# Antibody recognition of oxalate decarboxylase OxdC: the effect of side-chain replacements at the interface

The target is OxdC, a bacterial oxalate decarboxylase, an enzyme that breaks oxalate down to formate and carbon dioxide. The binder is an antibody Fv with a heavy chain (HC) and a light chain (LC).

Target sequence: MFVYNKDVELSDLGGGVSRKILAYSDNIMSCEVYFETGAIGALHHHPHEQLTYVLSGSFEFTIGDEKKIVNQGDVLYKQPNVEHGCVCLEKGVLLDNFTPMRRDFIE

Starting binder: VH: QVQLQQSGAELVKPGASVKISCKASGYYFTDYPINWVKQRPGKGLEWIGQIYPLDDYTNYNGKFKGKATLTADKSSSTAYMQFSSLTSEDSAVYFCARENEDYEPKFAYWGQGTTLTVSS VL: DIQMTQTTSSLSASLGDRVSISCRASQDISNFLNWYQQKPDGTVKLLIHYASRLQSGVPSRFSGSGFGTDYSLTITNLEQEDIATYFCQQILNTPYTFGAGTKLEIK

## The site and the starting contacts

No laboratory measurement stands behind this account: the structures are modelled, and each effect on binding is judged from a structure prediction model's own rating of the interface. Residues are numbered sequentially along each chain shown, not by an antibody scheme.

The site combines a histidine-rich loop (target His44 to His48, with Pro47 at its centre), a charged stretch (target Arg102 to Glu107) and a strand edge around target Leu13 and Gly14. In the starting model, HC CDR-H1 faces target Arg103, Asp104 and Glu107. CDR-H2 covers target Pro47 and its neighbours, and CDR-H3 reaches target Leu13, Arg19 and Arg102. The LC lies over target Ile40, Ala42, Gly14 and Gly15. Each variant below is compared with the running best, which at first is the starting binder.

## CDR-H1 and CDR-H2 over the charged stretch and the histidine loop

The first variant carries HC Tyr28Phe in CDR-H1 and HC Asp55Ser in CDR-H2. Relative to the running best, predicted binding deteriorates severely, and the starting binder is kept. Tyr28 packs against target Arg103 and Glu107, while Asp55 packs on target Pro47 and hydrogen-bonds to target Asn81. The variant's model is too uncertain to show what replaces these contacts. Ser lacks the charge of Asp, which may matter, but the two replacements are not separated.

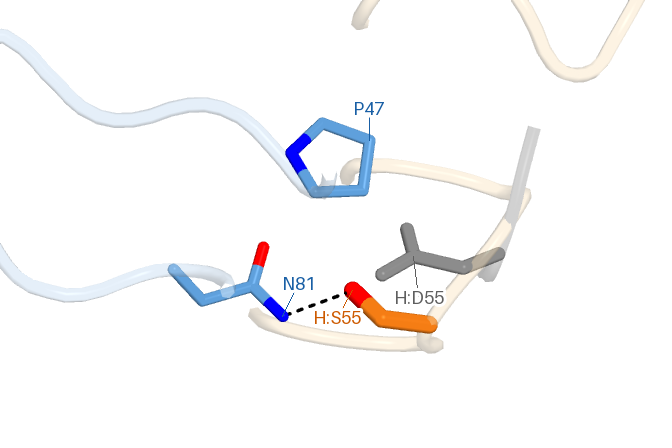
Close-up of HC Asp55Ser, with the old side chain gray, the new one orange, and target Pro47 and Asn81 blue. Throughout, dashed lines are the polar contacts of just the one model drawn; a bond that most other predictions lack is treated as absent in the text.

The next variant combines HC Tyr32Arg, HC Leu54Tyr and HC Tyr57Gly. The model predicts that these destabilize the complex with the target, so the running best stands. Before the change, Tyr32 packs on target Asp104 and hydrogen-bonds to target Glu107, Leu54 packs on target Pro47 and His48, and Tyr57 packs on target His45 and Asn81. The new placement cannot be read reliably. Gly has no side chain to replace the Tyr57 packing, a likely part of the cost.

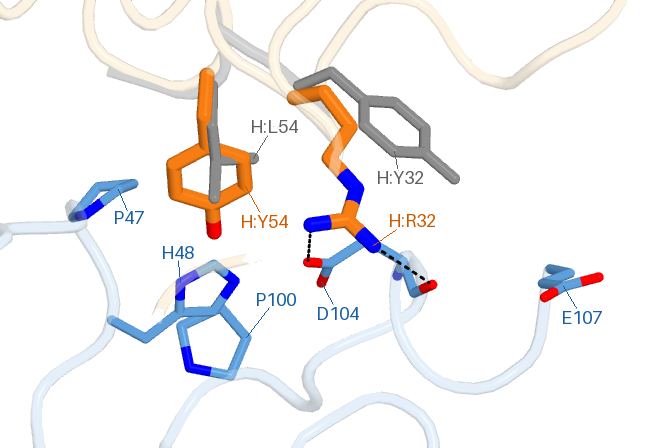
Close-up of HC Tyr32Arg and HC Leu54Tyr, with target Pro47, His48, Pro100, Asp104 and Glu107.

HC Tyr52Trp in CDR-H2 and LC Phe32Leu in CDR-L1 come next. As far as binding the target goes, the pair is predicted to be neutral, and it is not carried forward. Trp52 keeps the packing of Tyr52 on target His46, Pro47 and His48, and its side chain adds a hydrogen bond to the backbone of target His45. LC Leu32 still packs on target Ala42 but loses target Ile40, as might be expected of a smaller side chain. Gains and losses may offset each other.

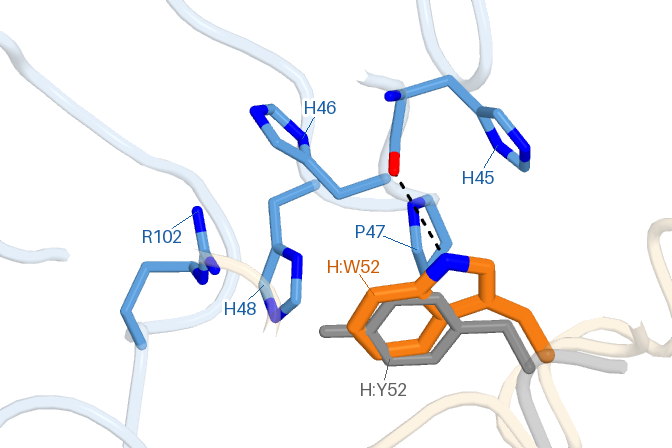
Close-up of HC Tyr52Trp, with target His45, His46, Pro47, His48 and Arg102.

## CDR-H1 and the light-chain edge

The following variant carries HC Tyr32Phe and LC Ser30His. In comparison to the running best, it shows a gain in predicted affinity for the target and becomes the new running best. HC Phe32 gives up the hydrogen bond to target Glu107 but packs on both Asp104 and Glu107 of the target. LC Ser30, in CDR-L1, has only a marginal contact with target Ile40, whereas the larger His30 packs against it. Either change, or both, may account for the gain.

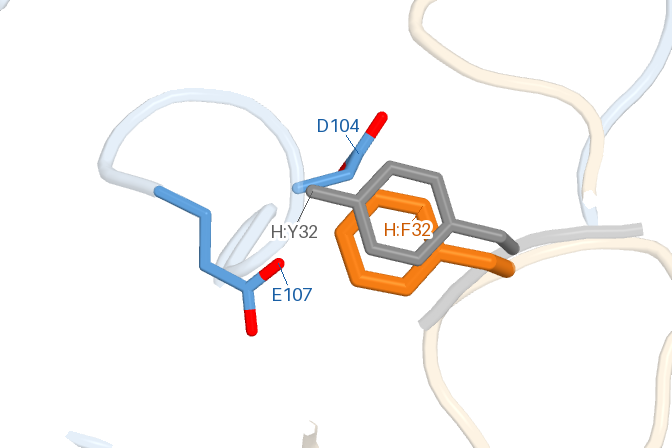
Close-up of HC Tyr32Phe, with target Asp104 and Glu107.

HC Tyr28Thr, HC Phe32Tyr and HC Asp55Asn are then tried together, the second restoring the starting residue. Predicted binding falls sharply relative to the running best, which is retained. At stake are the packing of Tyr28 on target Arg103, that of Phe32 on target Asp104 and Glu107, and the contacts of Asp55 with target Pro47 and Asn81. No dependable new contacts emerge. Asn is close to Asp in size but uncharged, so lost charge at position 55 is one possible cause among three changes.

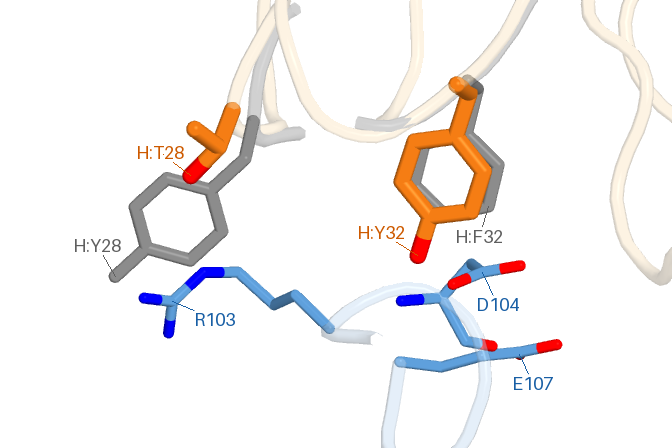
Close-up of HC Phe32Tyr and HC Tyr28Thr, with target Arg103, Asp104 and Glu107.

## CDR-H3 and its neighbours in CDR-H2 and CDR-H1

The next variant joins HC Tyr52His to HC Tyr103Phe, the latter in CDR-H3. The pair is predicted to stabilize the complex with the target, and both replacements enter the running best. His52 packs only on target Pro47, where Tyr52 also covers target His46 and His48. Phe103 keeps target Leu13 and Val17 but loses target Val33, Phe105 and the hydrogen bond to target Asp96. The contact list shrinks, so it does not explain the gain.

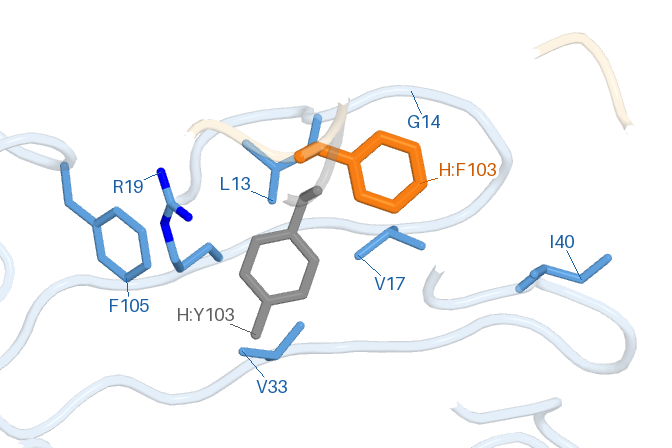
Close-up of HC Tyr103Phe, with target Leu13, Gly14, Val17, Arg19, Val33, Ile40 and Phe105.

HC Asp31Pro and HC Tyr57Arg form the following variant. As far as binding the target goes, the model rates this pair strongly detrimental, and the running best is unchanged. Asp31 packs on target Arg103 and forms a salt bridge with it, and Tyr57 packs on target His45 and Asn81. The variant has no trustworthy placement. Arg cannot supply the aromatic surface of Tyr57, which may contribute, as may the loss of negative charge at position 31.

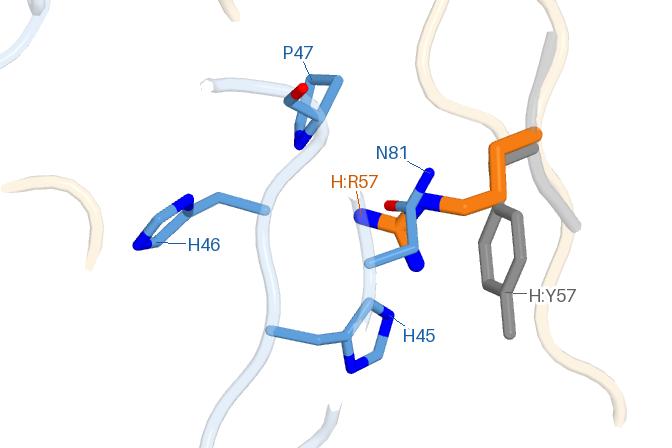
Close-up of HC Tyr57Arg, the variant laid onto the earlier design's pose, with target His45, His46, Pro47 and Asn81.

HC Tyr28Thr returns, now with HC Leu54Tyr and HC Glu101Met. Compared with the running best, this variant shows essentially no change in predicted affinity, and it is set aside. Thr28 makes no lasting contact with the target. Tyr54 keeps target Pro47 and trades target His48 for Pro100, while Asp55 loses its packing on target Pro47. Glu101, in CDR-H3, has a salt bridge with target Arg102 but also sits near the like-charged target Asp104. Met101 removes both interactions and keeps only a backbone hydrogen bond to target Arg102. On the LC, Tyr50 gains packing on target Gly14, and Arg53 gains contacts with target Asp12 and Leu13, which may help balance the losses.

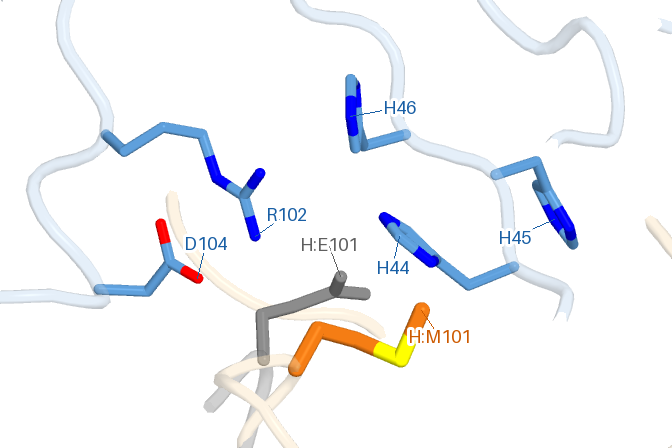
Close-up of HC Glu101Met, with target His44, His45, His46, Arg102 and Asp104.

## CDR-H1 and CDR-H2 revisited

HC Phe32Asn and HC Leu54Ser are introduced together. Predicted binding deteriorates severely, and the running best holds. Asn32 replaces packing on target Asp104 and Glu107 with a hydrogen bond to Asp104. Ser54 keeps target Pro47, loses target His48 and gains a hydrogen bond to target Asn81. Nearby, Asp31 leaves target Arg103 for His48, and His52 moves from target Pro47 to His45. Both new side chains are smaller and more polar, so lost nonpolar packing is a plausible cause.

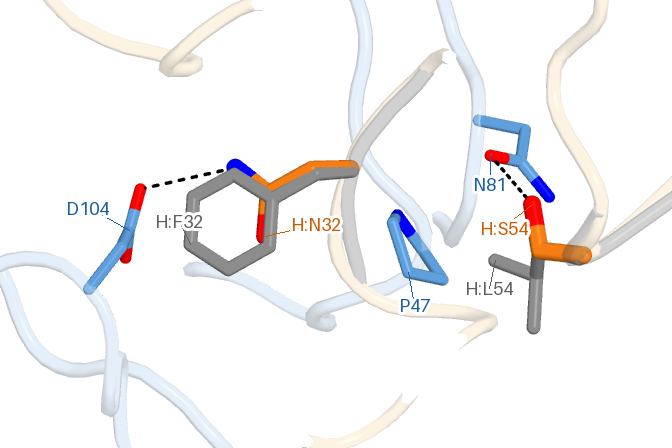
Close-up of HC Leu54Ser and HC Phe32Asn, the old binder laid onto the new pose, with target Pro47, Asn81 and Asp104.

HC Asp31Trp is paired with HC Leu54Met. The pair is predicted to destabilize the complex with the target and is not kept. Trp31 still packs on target Arg103 but, being uncharged, cannot keep the salt bridge, and Tyr28 loses its own packing on that residue. Met54 retains target Pro47 and His48 and adds target Pro100. The contacts do not settle which replacement matters more.

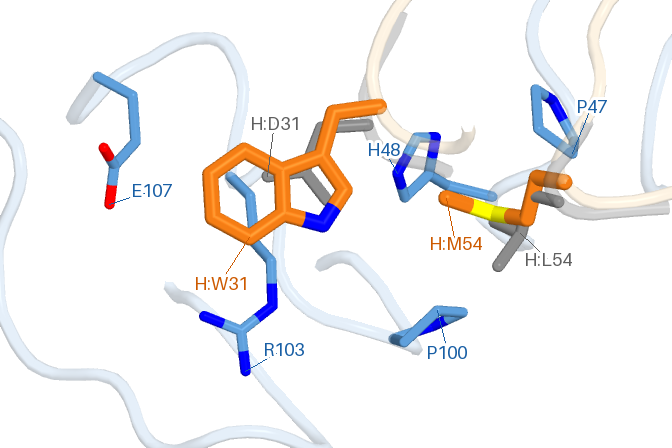
Close-up of HC Leu54Met and HC Asp31Trp, with target Pro47, His48, Pro100, Arg103 and Glu107.

The next variant has HC Tyr28Val and HC Asp55Glu. As far as binding the target goes, this combination is predicted to be highly detrimental, leaving the running best in place. Tyr28 packs on target Arg103, and Asp55 holds target Pro47 and Asn81, but neither new side chain can be placed with assurance. Glu keeps the negative charge of Asp on a longer side chain, so charge alone may not be enough at position 55.

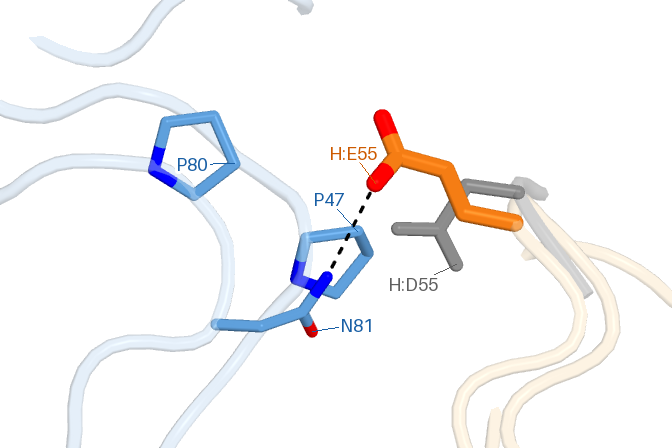
Close-up of HC Asp55Glu, with target Pro47, Pro80 and Asn81.

## CDR-H3 and the light-chain loops

HC Asp55Ile, HC Asp102Asn and LC Asn93Asp are combined next. The variant shows a large loss of predicted affinity for the target, and the running best remains. Asp55 again loses a side chain that packs on target Pro47 and hydrogen-bonds to target Asn81. Asp102, in CDR-H3, forms a salt bridge with target Arg19 that an uncharged Asn cannot maintain, a probable cost. LC Asn93, in CDR-L3, only grazes target Leu43. The new arrangement is unresolved, and the three effects cannot be separated.

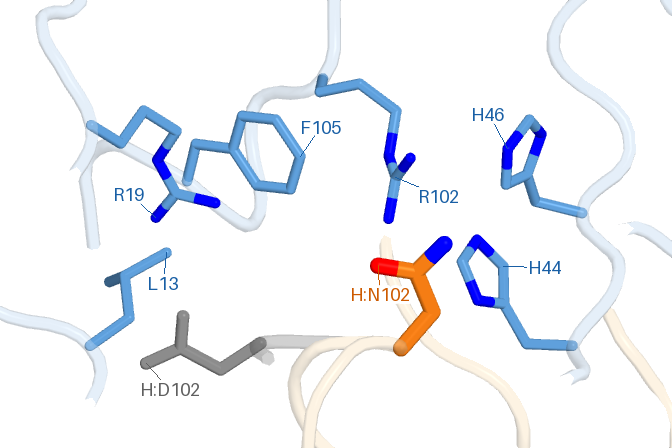
Close-up of HC Asp102Asn, the variant laid onto the earlier design's pose, with target Leu13, Arg19, His44, His46, Arg102 and Phe105.

HC Arg98Lys in CDR-H3 and LC Phe32Met follow. Relative to the running best, predicted binding drops sharply, and neither replacement is adopted. Arg98 forms a salt bridge with target Glu107, while Lys98, though also positively charged, makes no stable contact. LC Met32 keeps the packing on target Ile40 and Ala42, and LC Arg53 gains packing on target Gly14. The clearest visible loss is therefore at position 98, although the pair leaves the cause unproven.

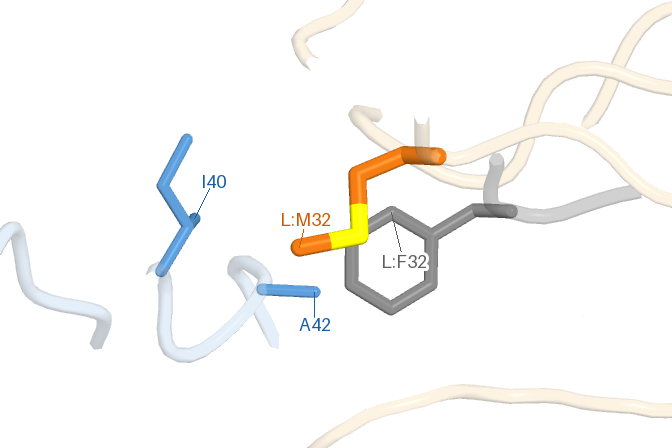
Close-up of LC Phe32Met, with target Ile40 and Ala42.

HC Tyr28Thr and HC Glu101Met now appear with LC Thr94Arg, in CDR-L3. The model predicts that the three together stabilize the complex with the target, and they become part of the running best. Thr28 again lacks a lasting contact, and Met101 exchanges its predecessor's contacts with target Arg102 and Asp104 for packing on target His46. LC Arg94 packs on target His45 and forms a salt bridge with target Glu83, where Thr94 has no steady contact. HC Asn59 also gains a hydrogen bond to target His45, and LC Arg53 one to the backbone of target Asp12. The opposite charges of Arg94 and Glu83 offer a reasonable explanation, but the three replacements are not tested singly.

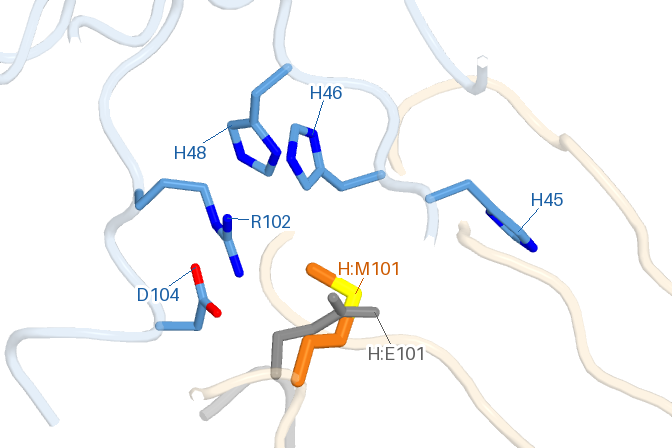
Close-up of HC Glu101Met, with target His45, His46, His48, Arg102 and Asp104.

## CDR-H2 and CDR-H1 beside the rebuilt contacts

HC Leu54Tyr is tried again, this time with HC Ala108Asp. As far as binding the target goes, the pair is predicted to be detrimental, and the running best stays. Tyr54 once more gives up target His48 for Pro100 while keeping Pro47. Position 108, in CDR-H3, has no steady target contact before or after. HC Arg98 loses its salt bridge with target Glu107, and LC Arg94 its packing on target His45. These losses fit the weaker prediction without showing which replacement causes them.

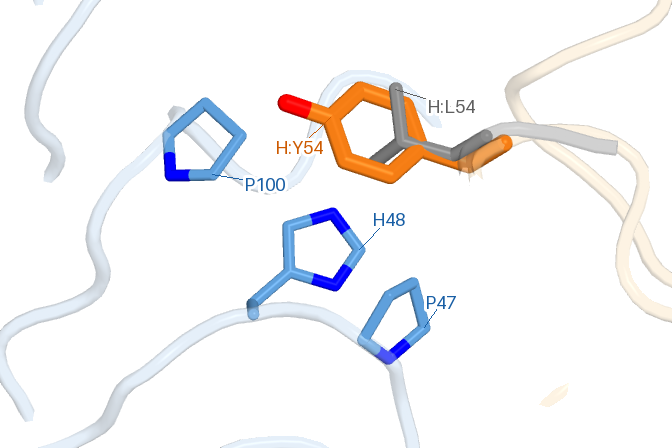
Close-up of HC Leu54Tyr, with target Pro47, His48 and Pro100.

The next variant brings together HC Leu54Val, HC Asp55Trp and LC Leu92Arg. It shows a severe loss of predicted affinity compared with the running best, which is kept. Leu54 packs on target Pro47 and His48, Asp55 contacts target Pro47 and Asn81, and LC Leu92, in CDR-L3, has slight contact with target Ala42 and Leu43. The variant's own contacts are not resolved. Trp is far larger than Asp and uncharged, making it a poor match for the original Asp55 contacts.

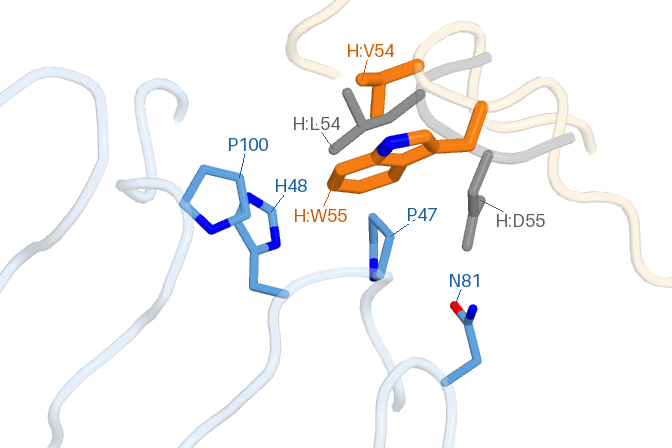
Close-up of HC Asp55Trp and HC Leu54Val, with target Pro47, His48, Asn81 and Pro100.

HC Asp31Ser and HC Glu104Asp are then combined. Predicted binding persists almost unchanged, and the running best is not replaced. Ser31 loses the salt bridge with target Arg103 but packs on target Arg103 and Asp104. At position 104, in CDR-H3, both the old and new residues merely touch target Leu13. HC Thr28 gains packing on target Arg103 and hydrogen bonds to target Glu107, while the HC Arg98 salt bridge, the LC Arg53 hydrogen bond to target Asp12 and the LC Arg94 packing on target His45 disappear. The new contacts may compensate for the lost ones.

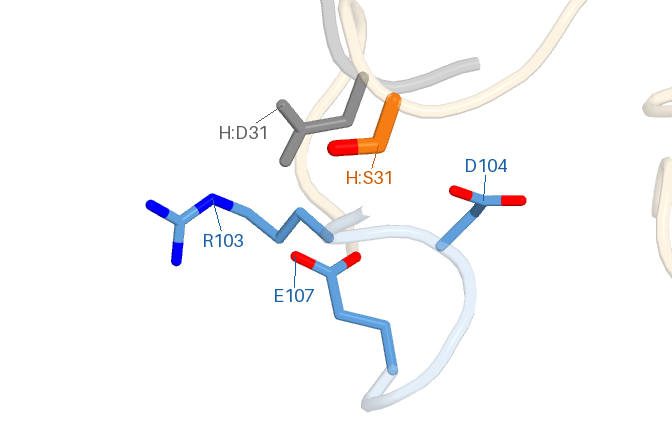
Close-up of HC Asp31Ser, with target Arg103, Asp104 and Glu107.

## The assembled interface

The overall best is the running best formed when HC Tyr28Thr, HC Glu101Met and LC Thr94Arg join the earlier HC Tyr32Phe, Tyr52His and Tyr103Phe and LC Ser30His. It is predicted to bind far better than the starting binder, and its modelled interface is confident.

Final binder: VH: QVQLQQSGAELVKPGASVKISCKASGYTFTDFPINWVKQRPGKGLEWIGQIHPLDDYTNYNGKFKGKATLTADKSSSTAYMQFSSLTSEDSAVYFCARENMDFEPKFAYWGQGTTLTVSS VL: DIQMTQTTSSLSASLGDRVSISCRASQDIHNFLNWYQQKPDGTVKLLIHYASRLQSGVPSRFSGSGFGTDYSLTITNLEQEDIATYFCQQILNRPYTFGAGTKLEIK

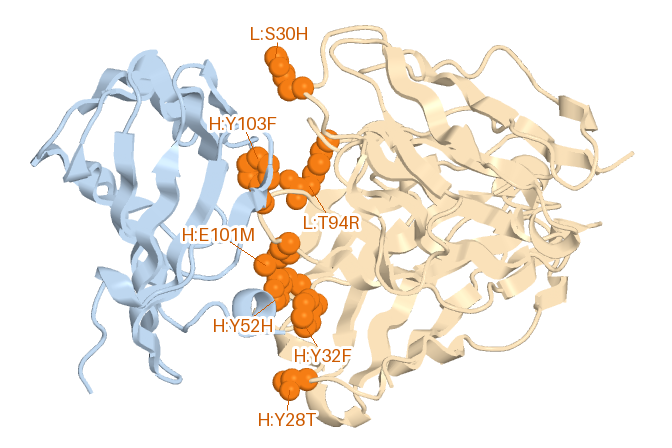
The whole final complex, with the target pale blue, the binder pale orange, and the side chains that differ from the start shown as orange spheres.

## What this target wants from a binder

The predictions favor a compact, negatively charged Asp at HC 55, beside target Pro47 and Asn81. Ser, Asn, Glu, Ile and Trp all coincide with large predicted losses, though always alongside other replacements. Next to it, Leu54 remains the preferred nonpolar residue over target Pro47 and His48. Ser and Val accompany severe losses, Met a plain one, and Tyr results that range from neutral to worse. At HC 57, an aromatic Tyr is favored over Gly or Arg, again only from combined changes.

Facing the charged stretch, HC 32 suits an aromatic side chain, with Phe in the best design and Arg and Asn both in weaker variants. HC 28 can be a small Thr without lasting contact. Asp31 pairs with target Arg103, yet Ser is tolerated in one combination, so that salt bridge may be replaceable. In CDR-H3, the predictions favor keeping Asp102 opposite target Arg19 and Arg98 near target Glu107, but the Arg98 salt bridge also vanishes in a variant that holds its level. Phe103 and Met101 suit the nonpolar packing there.

On the LC, His30 against target Ile40 and Arg94 opposite target Glu83 belong to the favored set, while Phe32 seems open to Leu. Overall, the predictions favor compact acidic and nonpolar residues over the histidine loop, aromatic packing beside it, and charges matched to their opposites. They advise against altering Asp55 or placing small polar side chains where Leu54 and Phe32 pack.